Reading a nanobody interface, mutant by mutant

The starting design is a 117-residue nanobody that sits against surface loops of its target, a GTP cyclohydrolase 1 type 2 homolog from Bacillota. Nothing here was measured: structures and binding outcomes alike come from computation.

Target sequence: MKLKNIIDYIEDWAPKSLIDTWDNTGFQIGSEKKDIKSILIALDLDEDILKKAIEDKFDLIITHHPIIFKPLKNIISTNPKEKLILDIIKNDIAVYNAHSNLDLAIGGVNDELAKLLNIKNTINLKEIFKREINGESISYGYGRIGEISETGLEEFIGVIKSSLNIENLILYGSIHKTIRKVAVCGGSGSDFIENAIEGKADLYITADIKYHEAQDAYERGLTLIDVGHFHSEKIILPVIKRYLEKEFKTLSIEVVMQQSLPKKIY

Starting nanobody: QLQLVESGGGLVQAGGSLRLSCTASGSIDTMGWFRQGPGKEREFVASIDVEDGTTYYVDSVKGRFTISRDNAKNTLYLQMNSLKSEDTAVYYCAAVVYSGYKWSEHWGKGTRVTVSS

Structure prediction before any mutation:
């Protein structure tokens, strides 16, 4: 299967026009003419992912986070990221990523996160733009806000842990709160705390919440949960696999759902 | 809190020139200009990377507009030459701070440019 056909199919779902102005994502290493038989899907391209791709002879690595985010001035073996790029090229492995376009996409990161947490009647937490498609106005944006069956926060934390397959999360607020309106944003979504407050969310679930961001939200009555960046976004990886398998029955596709995190709690 | 203050807007005849400026109050990775014409969505105009000076322009302004930056003053400029009536818009300064694979956007209040025939 030609790499171009795979990229075109992904971009039918998450078009380039959805890529944020400040983002750098898409097809980053290789040739669109390359024949692809095997795909490795991961959140980040790190040394362990590349080692697996080389050892198991994968033709293409697909990630959510770009390997090249800021322009490179050099590609030198003493820099760890630049060494990864050198080794990728030496082993004839192609690299594609879908980042902000997949965050915005219908059925993308934020839709999947809301679905896994059983959040219904969702709208975008932060609308970025609308497009007319077949006479319908389609809203694109970051995050989702909607409703769950009214429940206690402690019970819903159990749902979050089981749905995202996590042992720990951080709560900013009272465990005794009853919640119904829930906002979510995969990844570092503290920029949208204001949108969650304006939307009258009882709870906002995201990641990478900084101390004073949490303090301000708490003082304004918004309960926050930080589920961890990796865990809030890893949920898209099986969705990418299933999407590709619908069109490309002959591809061998593997998803990595666990990557080493340099974090320990003592 | 990062603050952006625009200036330099005004009324100008078609074919004329204006220079917009935007002064920032903090550390920034990328700066740019956007504009919003009457009844339209805000659109990208130009950007500049603060560290290496790489510039980008929307096709409709290439050759007419020049983006530049004075690092010592933390000030962004947009030199707009050969102005056309379709350049009439509120021009917004934007700044971006990157952290990991995320960015924080900061916007000024805008400055109005009106191009008369």
């Amino acid at each position: 299967m030609k790499l171009k056909n795979i990229i075109d199919y992904i971009e039918d779902w998450a078009p380039k026009s959805l890529i944020d102005t400040w983002d750098n994502t898409g097809f980053q290493i290789g040739s669109e003419k390359k024949d692809i038989k095997s795909i490795l899907i991961a959140l980040d391209l790190d040394e362990d992912i590349l080692k697996k791709a080389i050892e198991d002879k994968f033709d293409l690595i697909i990630t959510h986070h770009p390997i090249i985010f800021k322009p490179l001035k050099n590609i030198i073996s003493t820099n760890p990221k630049e060494k990864l790029i050198l080794d990728i090229i030496k082993n004839d492995i192609a690299v594609y990523n879908a980042h902000s376009n997949l965050d915005l996409a219908i059925g993308g990161v934020n839709d999947e996160l809301a679905k896994l947490l059983n959040i219904k009647n969702t709208i975008n937490l932060k609308e970025i733009f609308k497009r007319e498609i077949n006479g319908e106005s389609i809203s694109y944006g970051y995050g989702r806000i909607g409703e769950i069956s009214e429940t206690g926060l402690e019970e819903f934390i159990g749902v979050i842990k089981s749905s995202l397959n996590i042992e720990n999360l951080i709560l900013y607020g009272s465990i005794h709160k009853t919640i119904r309106k829930v906002a979510v944003c995969g990844g570092s979504g503290s920029d949208f705390i204001e949108n969650a407050i304006e939307g009258k969310a009882d709870l906002y679930i995201t990641a990478d919440i900084k101390y004073h961001e949490a303090q301000d939200a708490y003082e304004r009555g918004l309960t926050l949960i930080d589920v961890g960046h990796f865990h809030s976004e890893k949920i898209i990886l099986p969705v990418i696999k299933r999407y590709l398998e619908k069109e490309f029955k002959t591809l061998s596709i593997e998803v990595v759902m666990q990557q080493s995190l340099p974090k320990k709690i003592y | 809190q990062l603050q952006l203050v625009e200036s330099g807007g005004g009324l100008v005849q078609a074919g004329g020139s204006l220079r917009l400026s935007c002064t920032a109050s903090g550390s920034i990775d990328t700066m740019g200009w956007f504009r919003q014409g009457p009844g339209k969505e805000r659109e990208f105009v130009a950007s500049i990377d603060v560290e290496d000076g790489t510039t980008y322009y929307v096709d409709s302004v290439k050759g007419r507009f020049t983006i530049s930056r004075d690092n010592a003053k933390n000030t962004l400029y947009l030199q707009m030459n050969s102005l056309k009536s379709e350049d009439t818009a509120v021009y917004y300064c934007a700044a971006v701070v990157y952290s990991g694979y995320k960015w924080s956007e900061h916007w000024g209040k805008g400055t109005r440019v009106t191009v008369s025939s």

Numbering runs sequentially along each chain, without an antibody scheme, and residues are the nanobody's unless marked as the target's. Thr30, Phe34, Ala94, Val96, Tyr98, Trp103 and Glu105 surround target Trp22. Tyr101 lies against target His65, Pro66 and Phe69, while Glu41 forms a salt bridge with target Arg131. Each mutant is built on and compared with the reference, the best design so far.

What does D29Q/Y98E do?

Result: Computed binding drops sharply. Asp29 only grazes target Lys70, whereas Tyr98 rests on target Trp22, Phe69 and Lys70 and hydrogen-bonds to that tryptophan's backbone. The mutant has no reliable pose. Replacing an aromatic ring with a charge is the likelier cause, though neither mutation is tested alone.

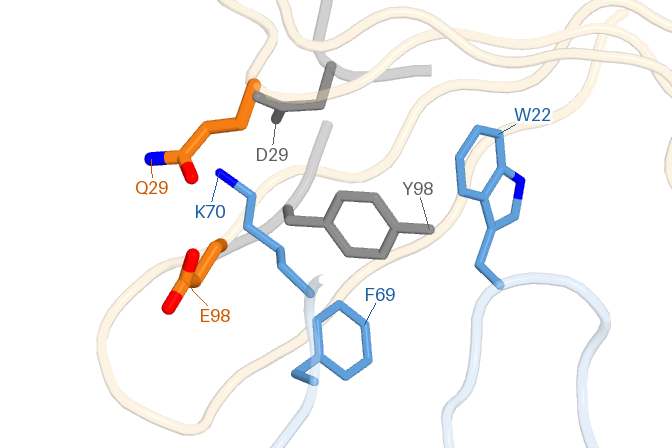
D29Q/Y98E near target Trp22, Phe69 and Lys70, with old side chains gray, new ones orange and target residues blue. Each close-up shows one of several predicted models, with close polar atoms joined by dashes; a bond that most other predictions lack is treated as absent in the text.

How does Y101S fare?

Result: It is predicted to bind worse. Serine removes the ring that lies against target His65, Pro66 and Phe69 and carries a hydrogen bond to the proline's backbone. The model cannot place this mutant with confidence, so its contacts are unknown.

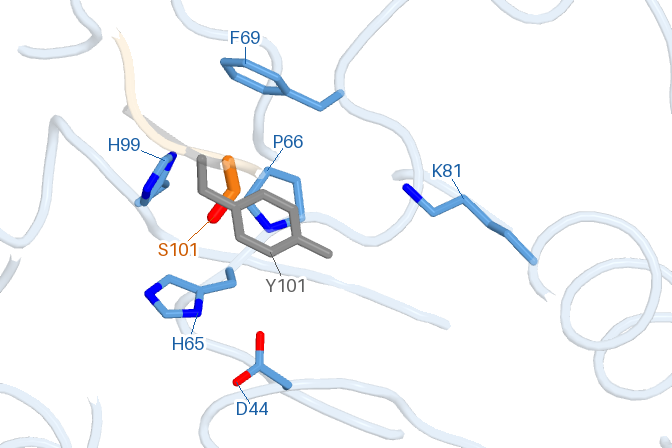
Y101S beside target His65, Pro66 and Phe69.

What happens with T30R?

Result: The calculation favors it, and it becomes the reference. Both threonine and arginine contact target Trp22, and Trp103 loses its contact with target Ser100. Arginine's long chain and flat, positive tip may suit the target's indole ring better.

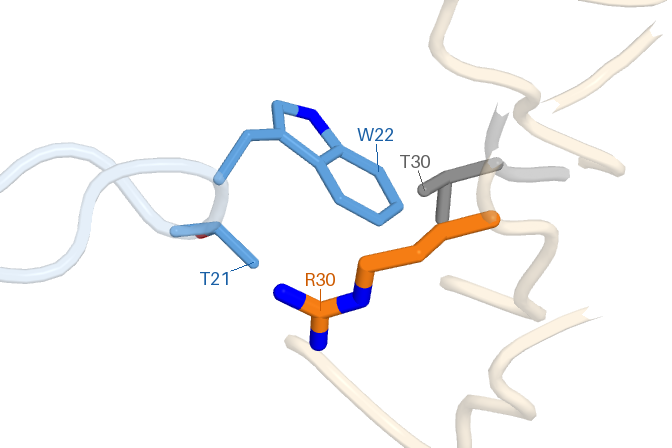
T30R beside target Thr21 and Trp22.

What about Y101S/W103G?

Result: This mutant is much less likely to bind, by the model. It gives up two rings, that of Tyr101 and that of Trp103, which spans target Asp20, Trp22, Asp23 and Phe69. No dependable pose emerges, plausibly because so much packing surface is gone.

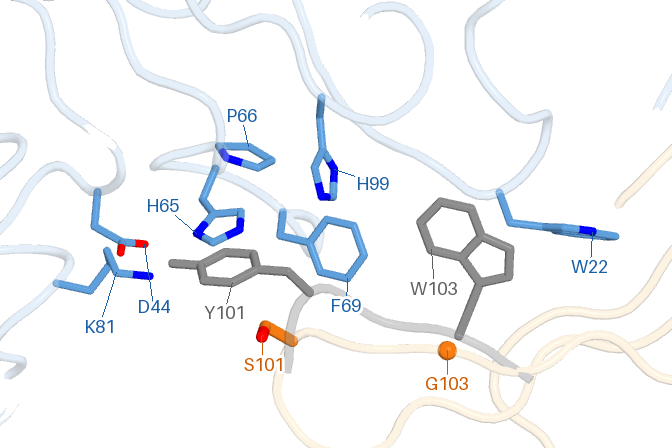
Y101S/W103G laid onto the earlier design's pose, near target Trp22, His65, Pro66 and Phe69.

How does D49W compare?

Result: Computed binding rises greatly, and D49W joins T30R in the reference. Aspartate hardly reaches target Pro71, while tryptophan lies against both target Lys70 and Pro71. Proline's ring and lysine's hydrocarbon stem are good partners for an aromatic face, which probably explains the gain.

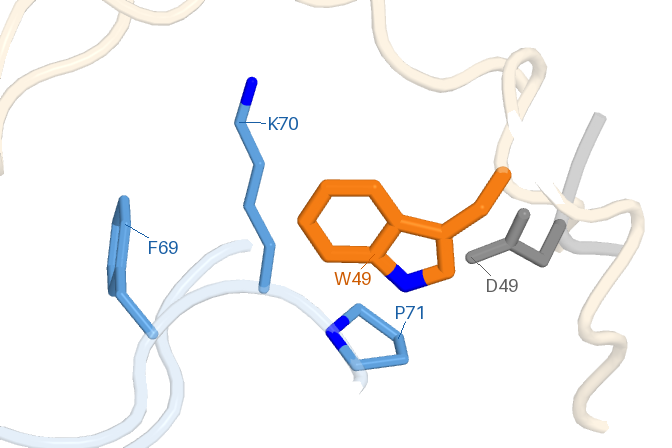
D49W near target Phe69, Lys70 and Pro71.

What follows from D52E/Y101A?

Result: Predicted binding is about unchanged, and the reference stays. Glu52 keeps aspartate's contact with target Lys73 and adds target Pro71. Ala101 touches only target Phe69, losing tyrosine's other packing and its hydrogen bonds, which in this reference go to target Pro66 and Lys81. Either glutamate compensates or alanine is tolerable here.

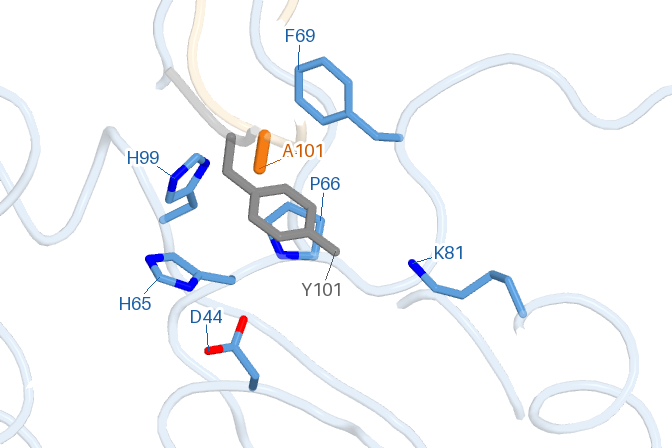
Y101A near target His65, Pro66, Phe69 and Lys81.

What is the effect of G100R/Y101F?

Result: A weaker binder is expected. Gly100 brushes target Phe69, but arginine finds no lasting partner. Phe101 stays on target His65 and Pro66 and gains a backbone hydrogen bond with target His99, yet loses target Phe69 and both of tyrosine's hydrogen bonds. Either mutation could be responsible.

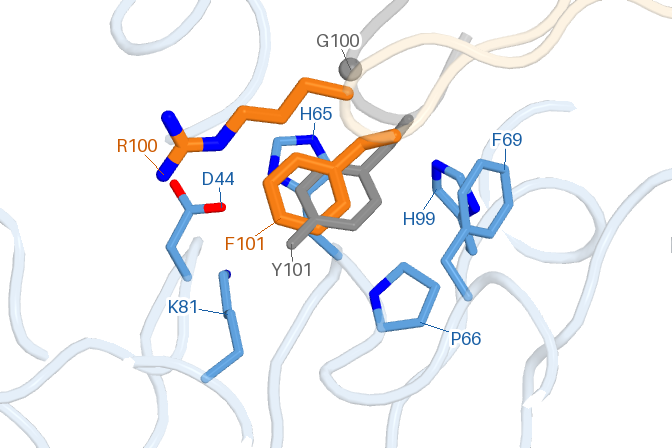
G100R/Y101F near target His65, Pro66, Phe69 and His99.

How does Y101W/W103Y turn out?

Result: The calculation strongly disfavors it. Trp101 adds packing against target His99 but lacks tyrosine's hydrogen bonds. Tyr103 keeps target Asp20 and Trp22, hydrogen-bonding to the former, but loses target Asp23 and Phe69. Glu105 leaves target Asp20 and trades packing on target Trp22 for a hydrogen bond. Aromatic character alone seems insufficient, so ring shape may matter at one or both positions.

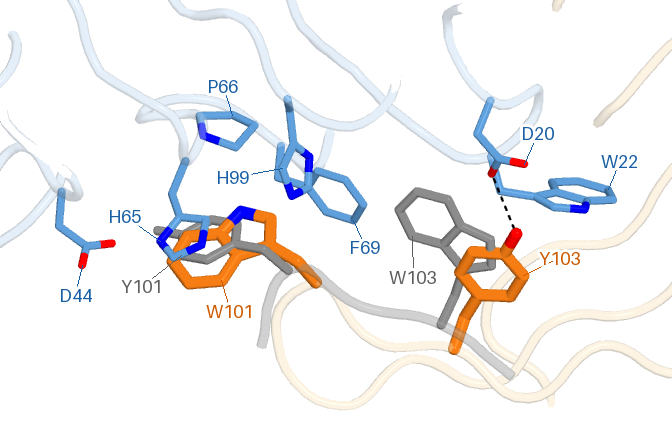
Y101W/W103Y among target Asp20, Trp22, His65, Phe69 and His99.

What does G100N change?

Result: Computed binding goes down. Asparagine makes no stable contact where glycine skimmed target Phe69, and Tyr101 loses its hydrogen bond to the backbone of target Pro66. Glycine may permit a loop shape that positions its neighbor, which would also fit the G100R/Y101F outcome.

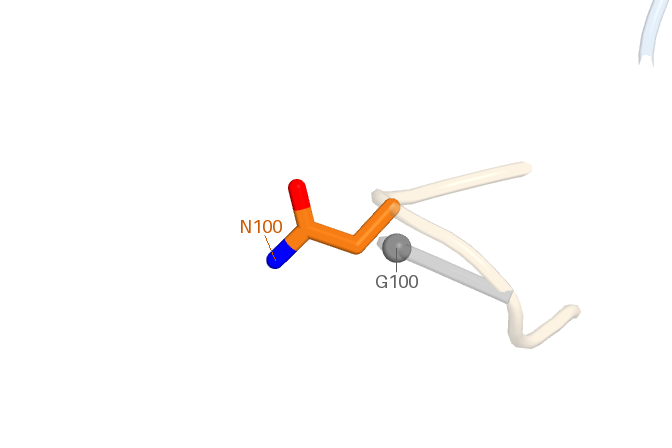
G100N, with no target residue close enough to draw.

And W103G alone?

Result: It is predicted to bind worse. Tryptophan's packing on target Asp20, Trp22, Asp23 and Phe69 disappears, leaving glycine faintly touching target Asp191. Arg30 and Glu105 gain hydrogen bonds to target Trp22, and Tyr101 reaches target His99, but these apparently cannot replace the large ring.

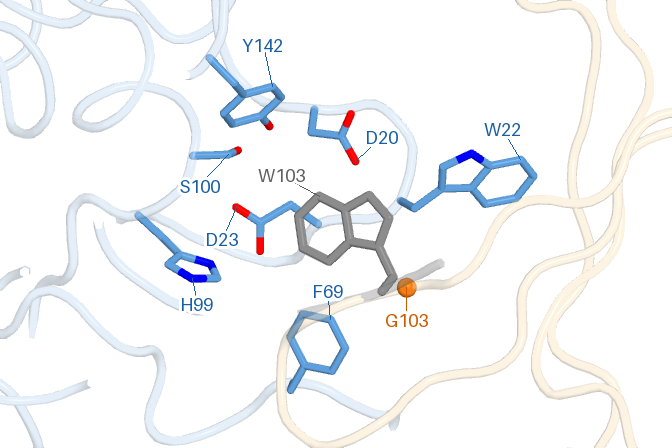
W103G near target Asp20, Trp22, Asp23 and Phe69.

Where does T54V land?

Result: The calculation finds little difference, so Thr54 stays. Threonine just reaches target Pro71, and the similarly sized valine has no consistent contact. Little seems to depend on a hydroxyl at this edge.

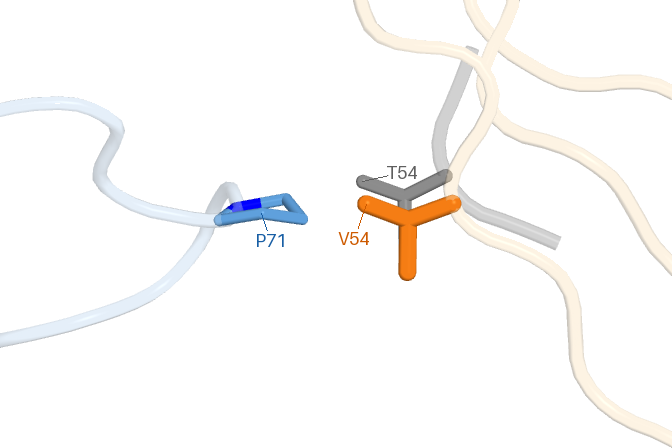
T54V beside target Pro71.

What comes of R30S?

Result: A much weaker binder is expected. Serine still touches target Trp22, and Trp103 even gains target His99, so the contacts alone do not explain the drop. Since arginine also outperforms threonine, reach or positive charge beside the indole probably matters.

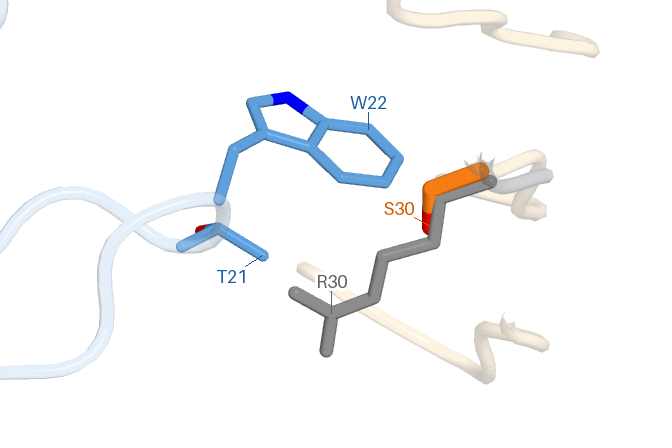
R30S beside target Thr21 and Trp22.

How is D29L/A94I judged?

Result: Computed binding falls steeply. Position 29 remains marginal to target Lys70, and Ile94, like alanine, contacts target Trp22. Elsewhere, Tyr101 loses its hydrogen bond to target Pro66, Glu105 gains one to target Trp22, and Trp103 meets target His99. Bulkier isoleucine may crowd the target tryptophan and shift the interface, though D29L could contribute.

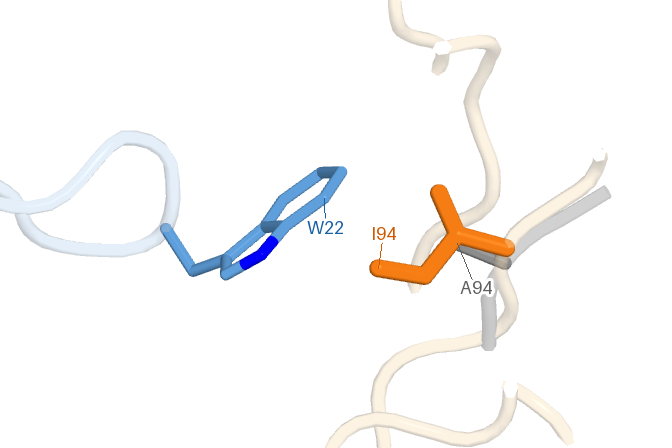
A94I beside target Trp22.

What does Y101E bring?

Result: The mutant is less likely to bind, by the model. Glutamate hydrogen-bonds to target His65 and His229 and lies against target His65 and His99, but abandons target Pro66, Phe69 and Lys81. As with serine, a polar replacement may suit this partly nonpolar patch poorly.

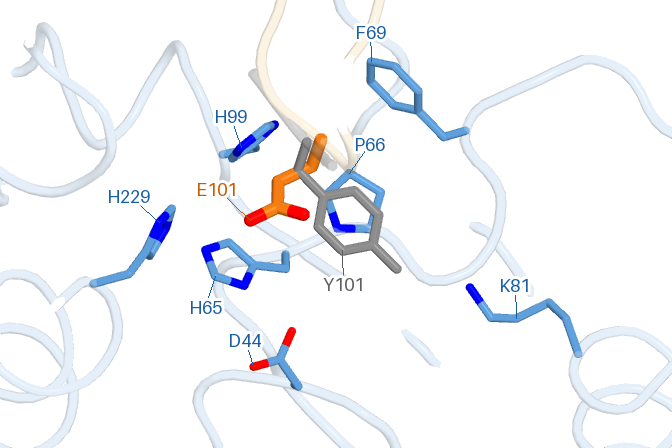
Y101E among target His65, Pro66, Phe69, His99 and His229.

How about R30I/W103V?

Result: It is predicted to bind far worse. Arg30 and Trp103 both contact target Trp22, and with shorter, branched replacements the pose becomes uncertain. Both positions are sensitive in single mutants, so both may contribute.

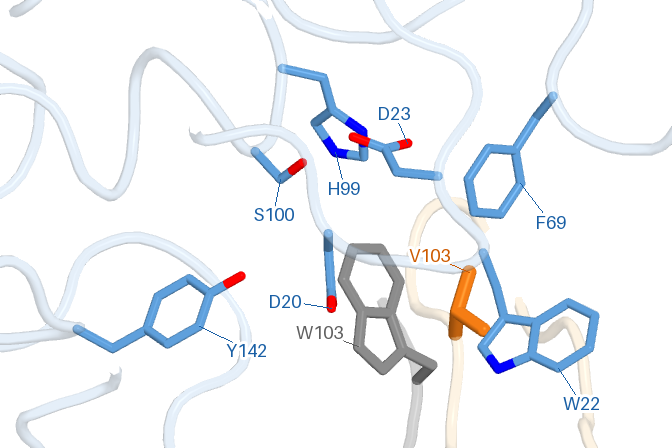
W103V near target Asp20, Trp22, Asp23 and Phe69.

What does E105I do?

Result: The calculation disfavors it. Isoleucine keeps contact with target Trp22 and removes a negative charge near target Asp20. Lys102 gains a salt bridge to target Asp191, and Trp103 adds target His99 and Ser100, but Tyr101 loses its hydrogen bond to target Lys81. These mostly attractive changes do not readily explain the outcome.

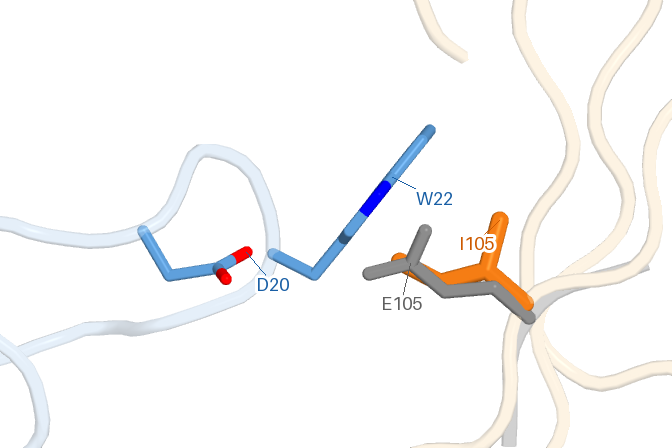
E105I beside target Asp20 and Trp22.

How does D52S/K102R fare?

Result: A stronger binder is expected, and this becomes the reference. Ser52 gives up aspartate's contact with target Lys73 and grazes target Pro71, while Arg102 rests on target Ser188 as lysine did. In this design Glu51 forms a salt bridge with target Lys73, perhaps helped by its smaller, neutral neighbor, but neither mutation can be credited separately.

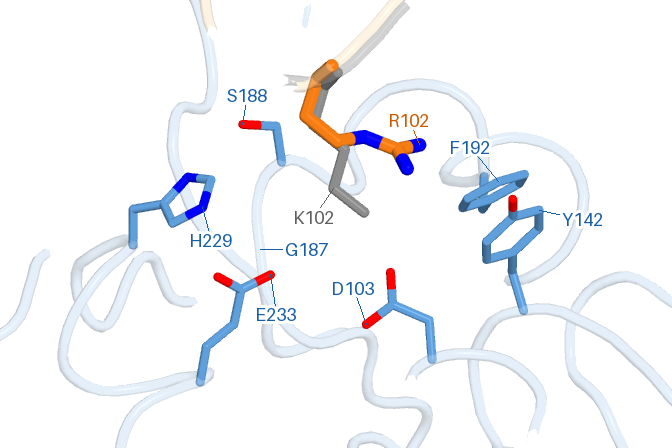
K102R near target Gly187, Ser188 and Phe192.

The best design overall is T30R/D49W/D52S/K102R, predicted to bind far better than the start, with a confidently modelled interface.

Final nanobody: QLQLVESGGGLVQAGGSLRLSCTASGSIDRMGWFRQGPGKEREFVASIWVESGTTYYVDSVKGRFTISRDNAKNTLYLQMNSLKSEDTAVYYCAAVVYSGYRWSEHWGKGTRVTVSS

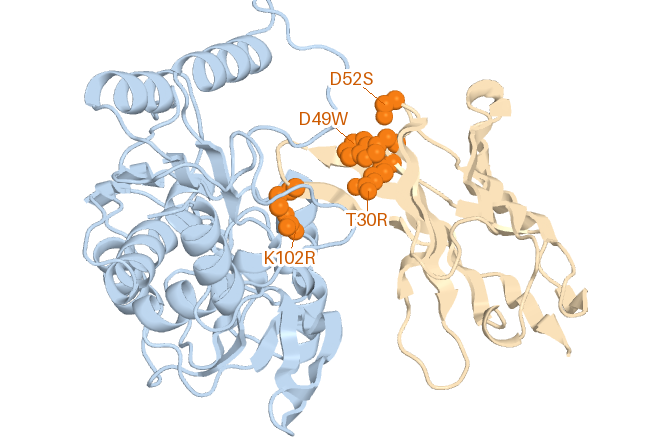
The final complex, with the target pale blue, the nanobody pale orange and side chains that differ from the start as orange spheres.

What does this target want from a binder?

The predictions favor enclosing target Trp22, with arginine at 30, tryptophan at 103 and, judging only from double mutants, tyrosine at 98 and a small residue at 94. They also favor a broad aromatic face at 49 against target Lys70 and Pro71. Gly100 and Glu105 are worth keeping, and Ser52 with Arg102 is favored as a pair. Tyrosine is the safest choice at 101, although alanine is tolerated alongside Glu52.

The calculations argue against shrinking 30 or 103, placing serine or glutamate at 101, enlarging 100, or treating aromatic rings as interchangeable. Even removing an apparent charge repulsion, as E105I does, can lower predicted binding.